Scientist: What is the target, and where does the binder sit?

Colleague: It is an iron-only hydrogenase system regulator from Bacillota. A nanobody is modelled against its largely hydrophobic strands and neighbouring loops. Every structure and outcome here is a computed prediction, not a laboratory measurement.

Scientist: The target sequence is: MAETVIMGIKIGHREEDALKVQKLLTEHGCIIKTRLGLHAAPEVANACSSIGLVLLEFFEDKADEIKKLEDELGKIESVSVSKMSL

The starting nanobody, numbered sequentially rather than by antibody convention, is: EVQLVESGGRLVRTGGSLRLSCAASGFTSRIGAMGWFRQAPGKEREVVAAIILSTGATWHADFVKGRFTISRDNAKNTVYLQMNSLKPEDTAVYYCAAGVPSPSGGNDSEQYWGQGTQVTVSS

In silico complex, binder last:
């Protein structure tokens, strides 16, 4: 019985951090089955970035690499990571 | 062309409960995920919860701490946000959003927004 792992990546207001996230996702692209993005465009004049959520579905049996990705994402200042198993 | 219609926002007392609904219509087969955002006066819009429609997998922001639960009814193309133990700081306009999967993994995914529904939590 394989578990499907889902990761949510909340990216804060920093455009630089969004680029770091995308680089990491590209480096780990082989374990990622599906990518879904939800983001709010800036509507306030003083906002320099938008808040985004990236939802990832991973291929089965990738727990070690998923943990590595989670740890790397956690080092990014405005990024929050959570995951669940189905 | 996807249309999202939120409903259920109203005035409730602190500690109360409320369920928001978001009904999707139009070309809904392209939607991969739906979620809720909120925007309080003077603040940026923030993500509250999301659900992957094919699997039912959910994501919730830390600040709701199990007080809010997103769910779906695929037969009705509707997602819900069950809001319990409401606090005055939950006062906001709540927006439904829908996203289309990106096969390339890009971050330029097509997405749609509802009109918003006002939730007000009184002390």
């Amino acid at each position: 019985m394989a578990e499907t792992v889902i990761m949510g990546i909340k990216i804060g207001h920093r455009e630089e951090d969004a680029l770091k996230v995308q680089k990491l996702l590209t480096e780990h692209g082989c374990i990622i089955k599906t990518r879904l993005g939800l983001h709010a465009a800036p509507e306030v004049a003083n906002a320099c970035s938008s808040i985004g959520l990236v939802l990832l579905e991973f291929f089965e049996d990738k727990a070690d690499e998923i943990k590595k990705l989670e740890d790397e994402l956690g080092k990014i200042e405005s990024v929050s990571v959570s995951k669940m198993s189905l | 062309e996807v249309q999202l219609v939120e409903s259920g926002g109203r005035l409730v007392r602190t500690g109360g409960s409320l369920r928001l609904s978001c009904a999707a219509s139009g070309f809904t087969s392209r939607i991969g995920a739906m979620g809720w955002f909120r925007q309080a006066p003077g603040k940026e819009r923030e993500v509250v919860a999301a659900i992957i429609l094919s699997t039912g997998a959910t994501w919730h922001a830390d600040f709701v701490k199990g007080r809010f639960t997103i769910s779906r009814d695929n037969a009705k193309n509707t997602v819900y946000l069950q809001m319990n133990s409401l606090k005055p700081e939950d006062t906001a306009v709540y927006y439904c959003a829908a996203g289309v999967p990106s096969p390339s993994g890009g971050n330029d995914s097509e997405q749609y927004w509802g009109q918003g529904t006002q939730v007000t939590v009184s002390s």

Its CDR3 Gly99 grazes target Leu36, Gly37 and Leu38. What is the expected outcome of G99D?

Colleague: Probably diminished binding, with no reliable pose. A charge may be awkward beside those leucines.

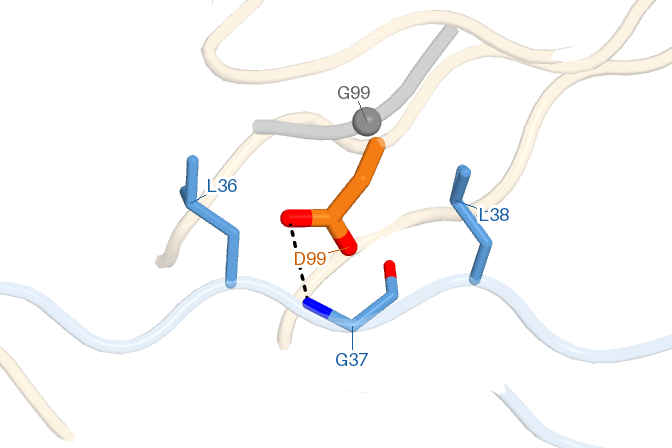
G99D, with the old residue gray, the new orange, and target Leu36, Gly37 and Leu38 blue. These views use one predicted model apiece and draw its polar contacts as dashes; a bond that most other predictions lack is treated as absent in the text.

Scientist: In CDR2, Leu53 has no consistent contact, while Thr55 brushes target Glu57 and Leu86. What would you anticipate from L53I with T55L?

Colleague: A predicted improvement, making this the best design so far. Binder Ile53 stays unengaged, but binder Leu55 rests against target Ile6, Glu57 and Leu86. Added hydrophobic contact may help, though neither substitution is tested alone.

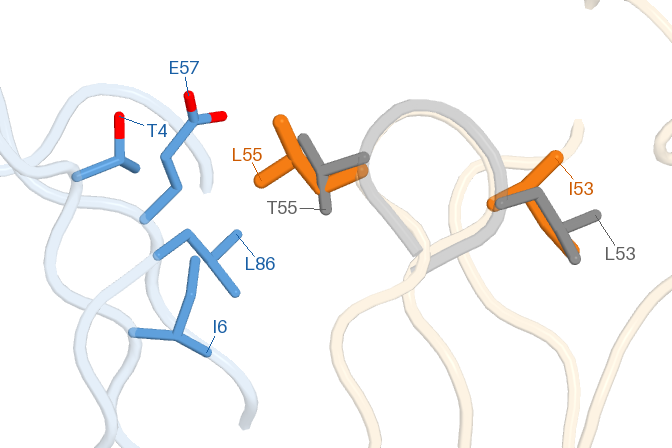
L53I and T55L, with target Ile6, Glu57 and Leu86.

Scientist: CDR3 Pro101 lies against target Leu36, and Pro103's backbone hydrogen-bonds to target Arg35. Rate P101L with P103R.

Colleague: Very harmful, most likely. No dependable pose emerges. The prolines may shape the loop, but their effects cannot be separated.

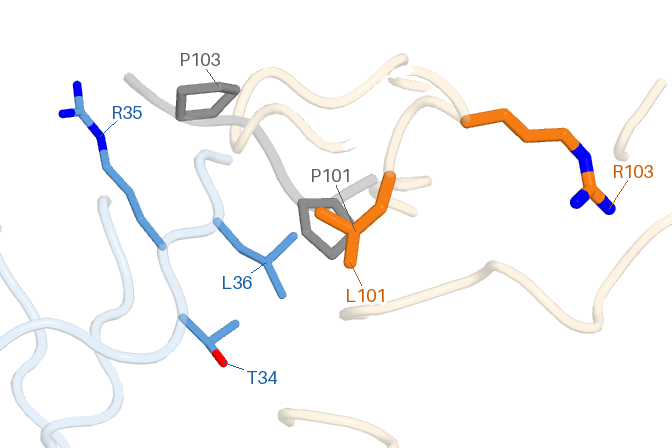
P101L and P103R, with target Thr34, Arg35 and Leu36.

Scientist: Binder Gly99 still skims target Leu36 through Leu38. True or false: G99Y would outperform the best design so far.

Colleague: False, it is predicted to underperform badly, with no convincing placement. The ring is probably too bulky here.

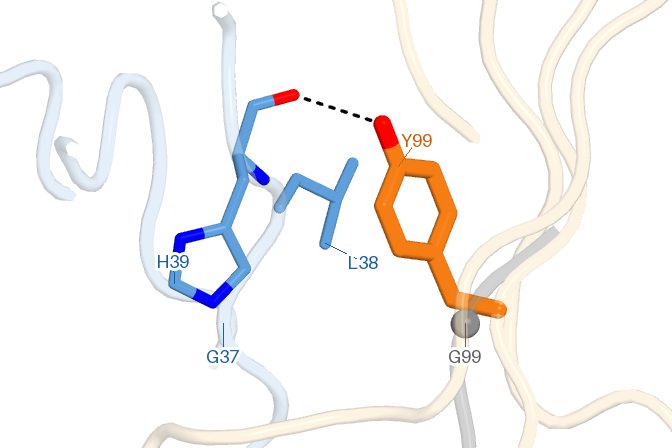
G99Y, with target Gly37, Leu38 and His39.

Scientist: CDR2 Ala57 contacts target Ile6 and Leu86. Does A57F change the binder's hold?

Colleague: Yes, the modelled hold weakens. Phenylalanine keeps target Ile6 but trades Leu86 for Met84, while binder Pro103 and Ser104 lose backbone hydrogen bonds to target Arg35 and Gln22. Its bulk may shift the nanobody.

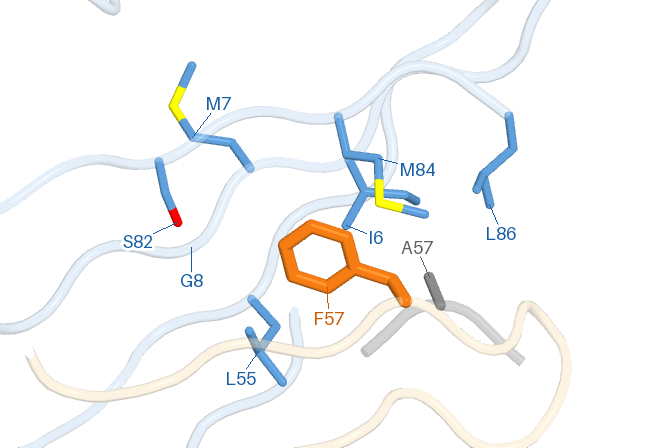
A57F, with target Ile6, Met84 and Leu86.

Scientist: CDR2 Ser54 has no regular partner on the target. What is expected of S54R?

Colleague: Probably improved binding, and it carries forward. Arginine forms a salt bridge with target Glu57. That apparently outweighs the nearby positive charge of target Lys33 and the loss of binder Ser104's bond to target Gln22.

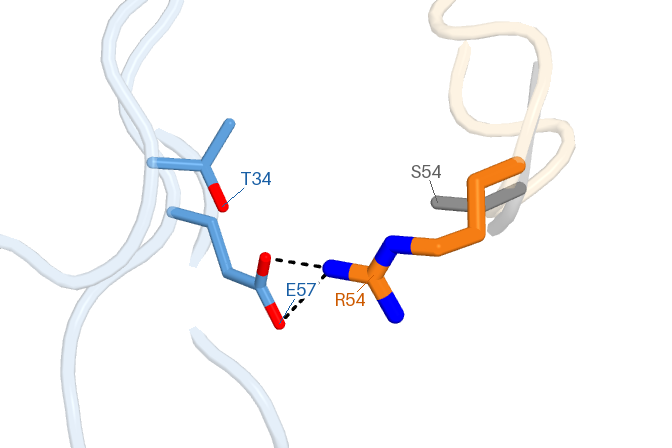
S54R, with target Thr34 and Glu57.

Scientist: CDR3 Asn107 grazes target Gln22. Binder Gln111 lies against target Leu38 and His39, hydrogen-bonding to the latter's backbone. What would you anticipate from N107K with Q111Y?

Colleague: A steep predicted decline, without a trustworthy pose. Losing glutamine's hydrogen bond could matter, but either substitution might be responsible.

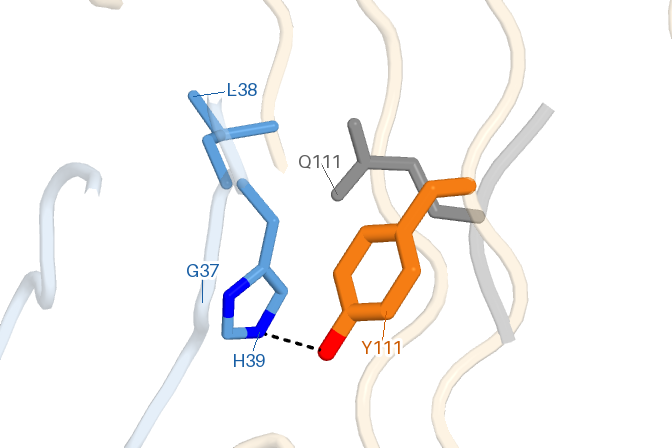
Q111Y, with target Gly37, Leu38 and His39.

Scientist: Rate Q111H alone, replacing that same glutamine against target Leu38 and His39.

Colleague: Harmful, most likely. Histidine keeps the bond and packing with target His39 but loses Leu38, and binder Trp59 loses target Leu55. A ring may fit less well than a flexible amide.

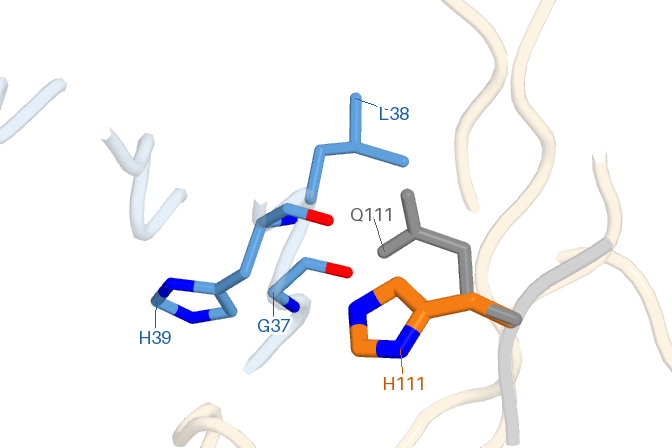
Q111H, with target Gly37, Leu38 and His39.

Scientist: True or false: Q111F, replacing the amide bonded to target His39, would beat the best design so far.

Colleague: False, it is expected to fall far behind. Phenylalanine touches target Leu38 and His39 but cannot make the hydrogen bond, and binder Trp59 again loses target Leu55. Histidine's milder decline suggests that bond matters.

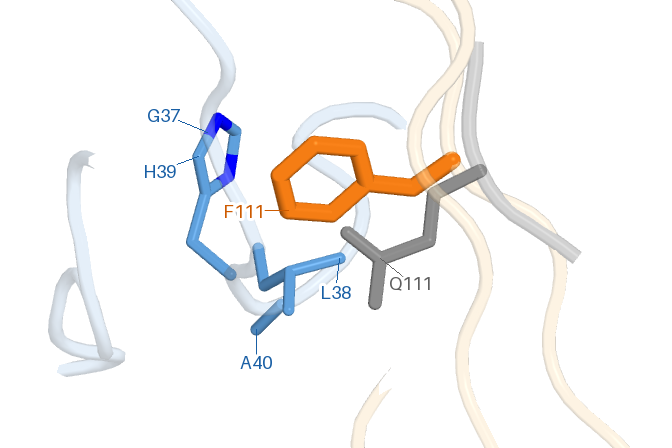
Q111F, with target Gly37 through Ala40.

Scientist: Binder Gly99 now brushes only target Gly37 and Leu38. Does G99D change the hold in this background?

Colleague: Not really; predicted binding is about the same, so glycine stays. Aspartate contacts target Gly37 and hydrogen-bonds to its backbone, perhaps offsetting the cost of burying charge. The contacts don't explain why the earlier candidate fares differently.

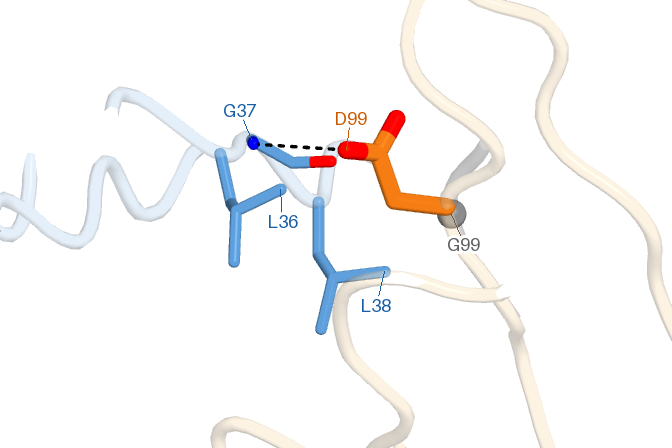
G99D, with target Leu36, Gly37 and Leu38.

Scientist: CDR3 Gly105 lightly touches target Arg35. What is the expected outcome of G105P?

Colleague: Probably diminished binding, despite a backbone hydrogen bond from proline to target Arg35. The contacts don't explain it; perhaps the loop needs glycine's flexibility.

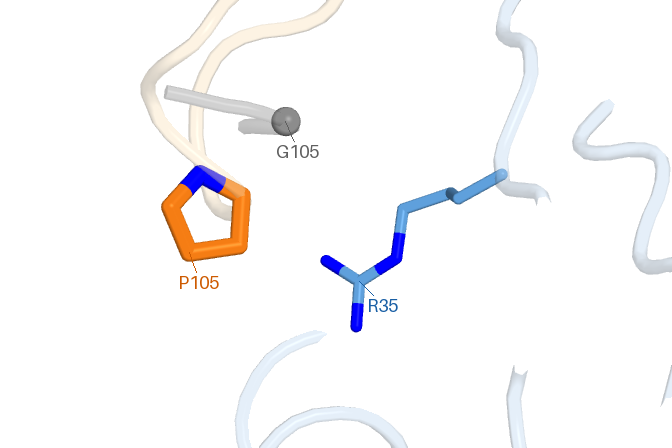
G105P beside target Arg35, with the old binder overlaid on the new pose.

Scientist: CDR2 Thr58 just reaches target Met84. What would you anticipate from T58I?

Colleague: Essentially no predicted change, so threonine stays. Isoleucine is equally peripheral, which may explain the tie, although binder Gln39 gains a hydrogen bond to target Glu43.

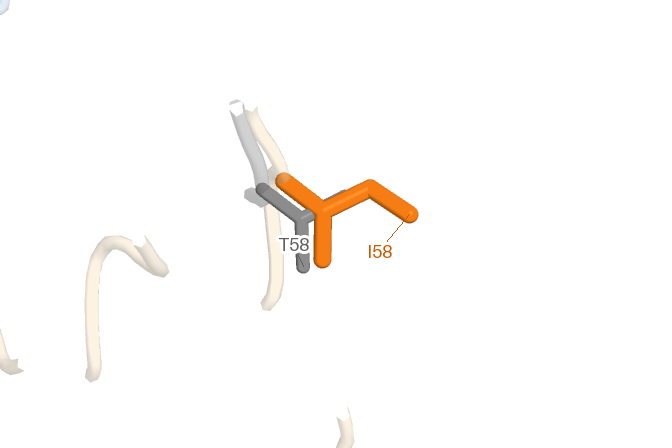
T58I, with no target residue near enough to draw.

Scientist: Rate G99L, at the binder glycine skimming target Gly37 and Leu38.

Colleague: Beneficial, most likely, and it joins the best design so far. Leucine settles against target Leu36, while binder Ala33 loses that contact. It plausibly suits this hydrophobic patch by avoiding both aspartate's charge and tyrosine's bulk.

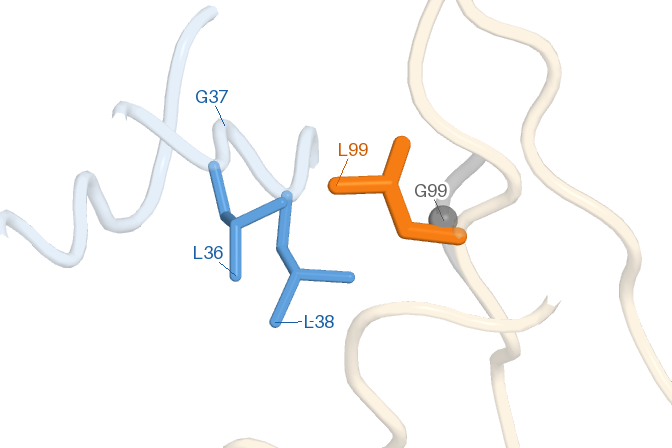
G99L, with target Leu36, Gly37 and Leu38.

Scientist: Binder Arg54 pairs with target Glu57, and binder Leu55 contacts target Glu57 and Leu86. True or false: R54N with L55K would bind better.

Colleague: False, this candidate is predicted to do far worse and has no reliable pose. Removing the salt bridge and placing charge beside target Leu86 could both contribute.

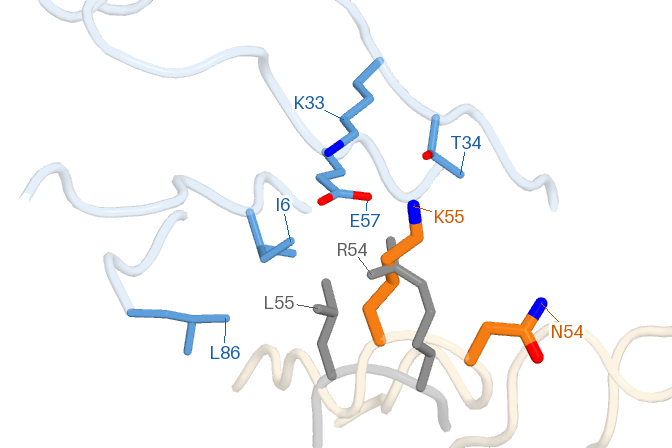
R54N and L55K, with target Lys33, Glu57 and Leu86.

Scientist: Binder Leu99 rests on target Leu36. Does L99A alter the hold?

Colleague: Yes, it is predicted to loosen. Alanine contacts target Leu38 instead. Binder Ala33 regains target Leu36 and binder Asn107 hydrogen-bonds to target Gln22, but these apparently cannot replace leucine's larger hydrophobic surface.

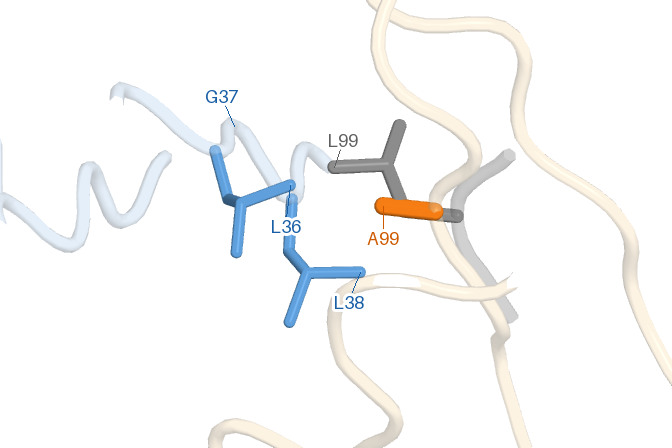
L99A, with target Leu36, Gly37 and Leu38.

Scientist: CDR2 Ile52 nestles among target Ile6, Leu36 and Leu55. What is expected of I52F?

Colleague: Probably greatly diminished binding. The ring keeps those partners and adds target Thr34 and Glu57, while binder Ala33 and Leu99 gain target Leu38. However, binder Phe37 loses target Leu38 and binder Trp59 loses target Leu55, suggesting that the bulk disturbs neighbouring packing.

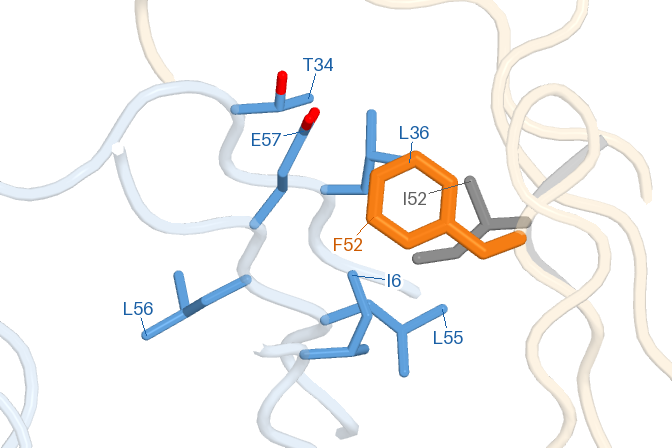
I52F, with target Ile6, Thr34, Leu36, Leu55 and Glu57.

Scientist: Alongside that isoleucine, CDR2 Trp59 covers target Gly8, Lys10, Leu53 and Leu55. What would you anticipate from I52W with W59F?

Colleague: A large predicted decline. Binder Trp52 meets target Ile6, Met7 and Leu55, and binder Phe59 meets target Leu53 and Ser82. CDR3 gains contacts, but binder Phe37 loses target His39 and Ala40, and binder Ala57 loses target Ile6. The interface seems to rearrange, and neither substitution can be blamed alone.

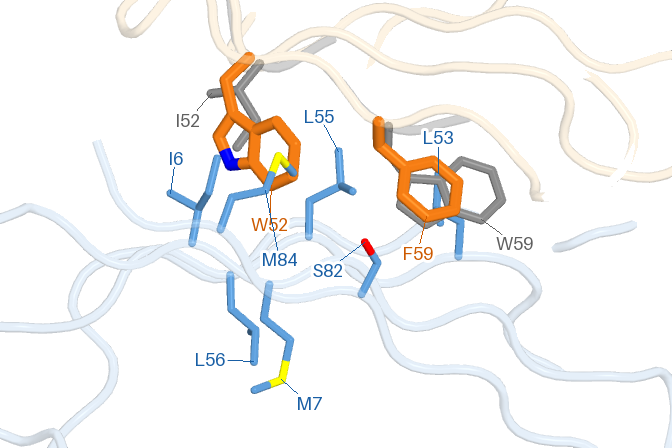
I52W and W59F, with target Ile6, Met7, Leu53, Leu55 and Ser82.

Scientist: Binder Leu55 sits against target Glu57 and Leu86. Rate L55Y.

Colleague: Very harmful, most likely. Tyrosine keeps both contacts and adds a hydrogen bond to target Glu57, so the contacts don't explain the drop.

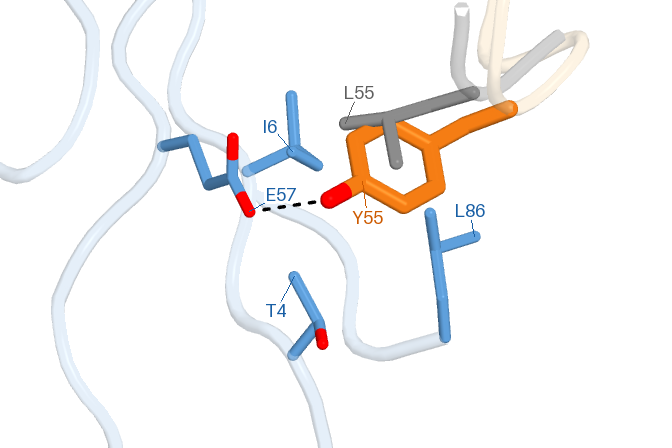
L55Y, with target Ile6, Glu57 and Leu86.

Scientist: Which candidate is best overall?

Colleague: The one carrying L53I, S54R, T55L and G99L, predicted to bind far better than the start, with a confidently modelled interface. Its sequence is: EVQLVESGGRLVRTGGSLRLSCAASGFTSRIGAMGWFRQAPGKEREVVAAIIIRLGATWHADFVKGRFTISRDNAKNTVYLQMNSLKPEDTAVYYCAALVPSPSGGNDSEQYWGQGTQVTVSS

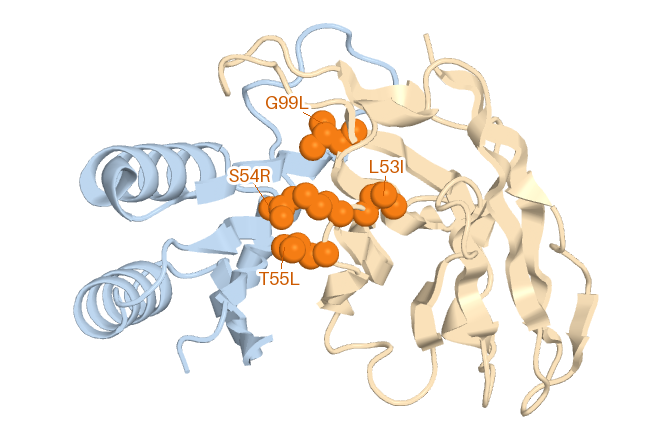
The whole final complex, with the target pale blue, the binder pale orange and the changed side chains as orange spheres.

Scientist: What does this target want from a binder?

Colleague: The predictions favor closely fitted hydrophobic side chains over its strands. Binder Ile52 covers target Ile6, Leu36 and Leu55, with binder Trp59 alongside. Binder Leu99 and Pro101 meet target Leu36, while binder Leu55 and the small Ala57 meet target Leu86. The nanobody's framework extends this surface through Phe37, Val47 and Trp113, none of them varied here.

They also favor two polar anchors: binder Arg54 paired with target Glu57, and binder Gln111 bonded to the backbone of target His39. They disfavor aromatic replacements at binder positions 52, 55, 57, 99 and 111, a proline at 105, and replacing both CDR3 prolines together. Extra contacts alone do not ensure better predicted binding, especially when existing packing is lost.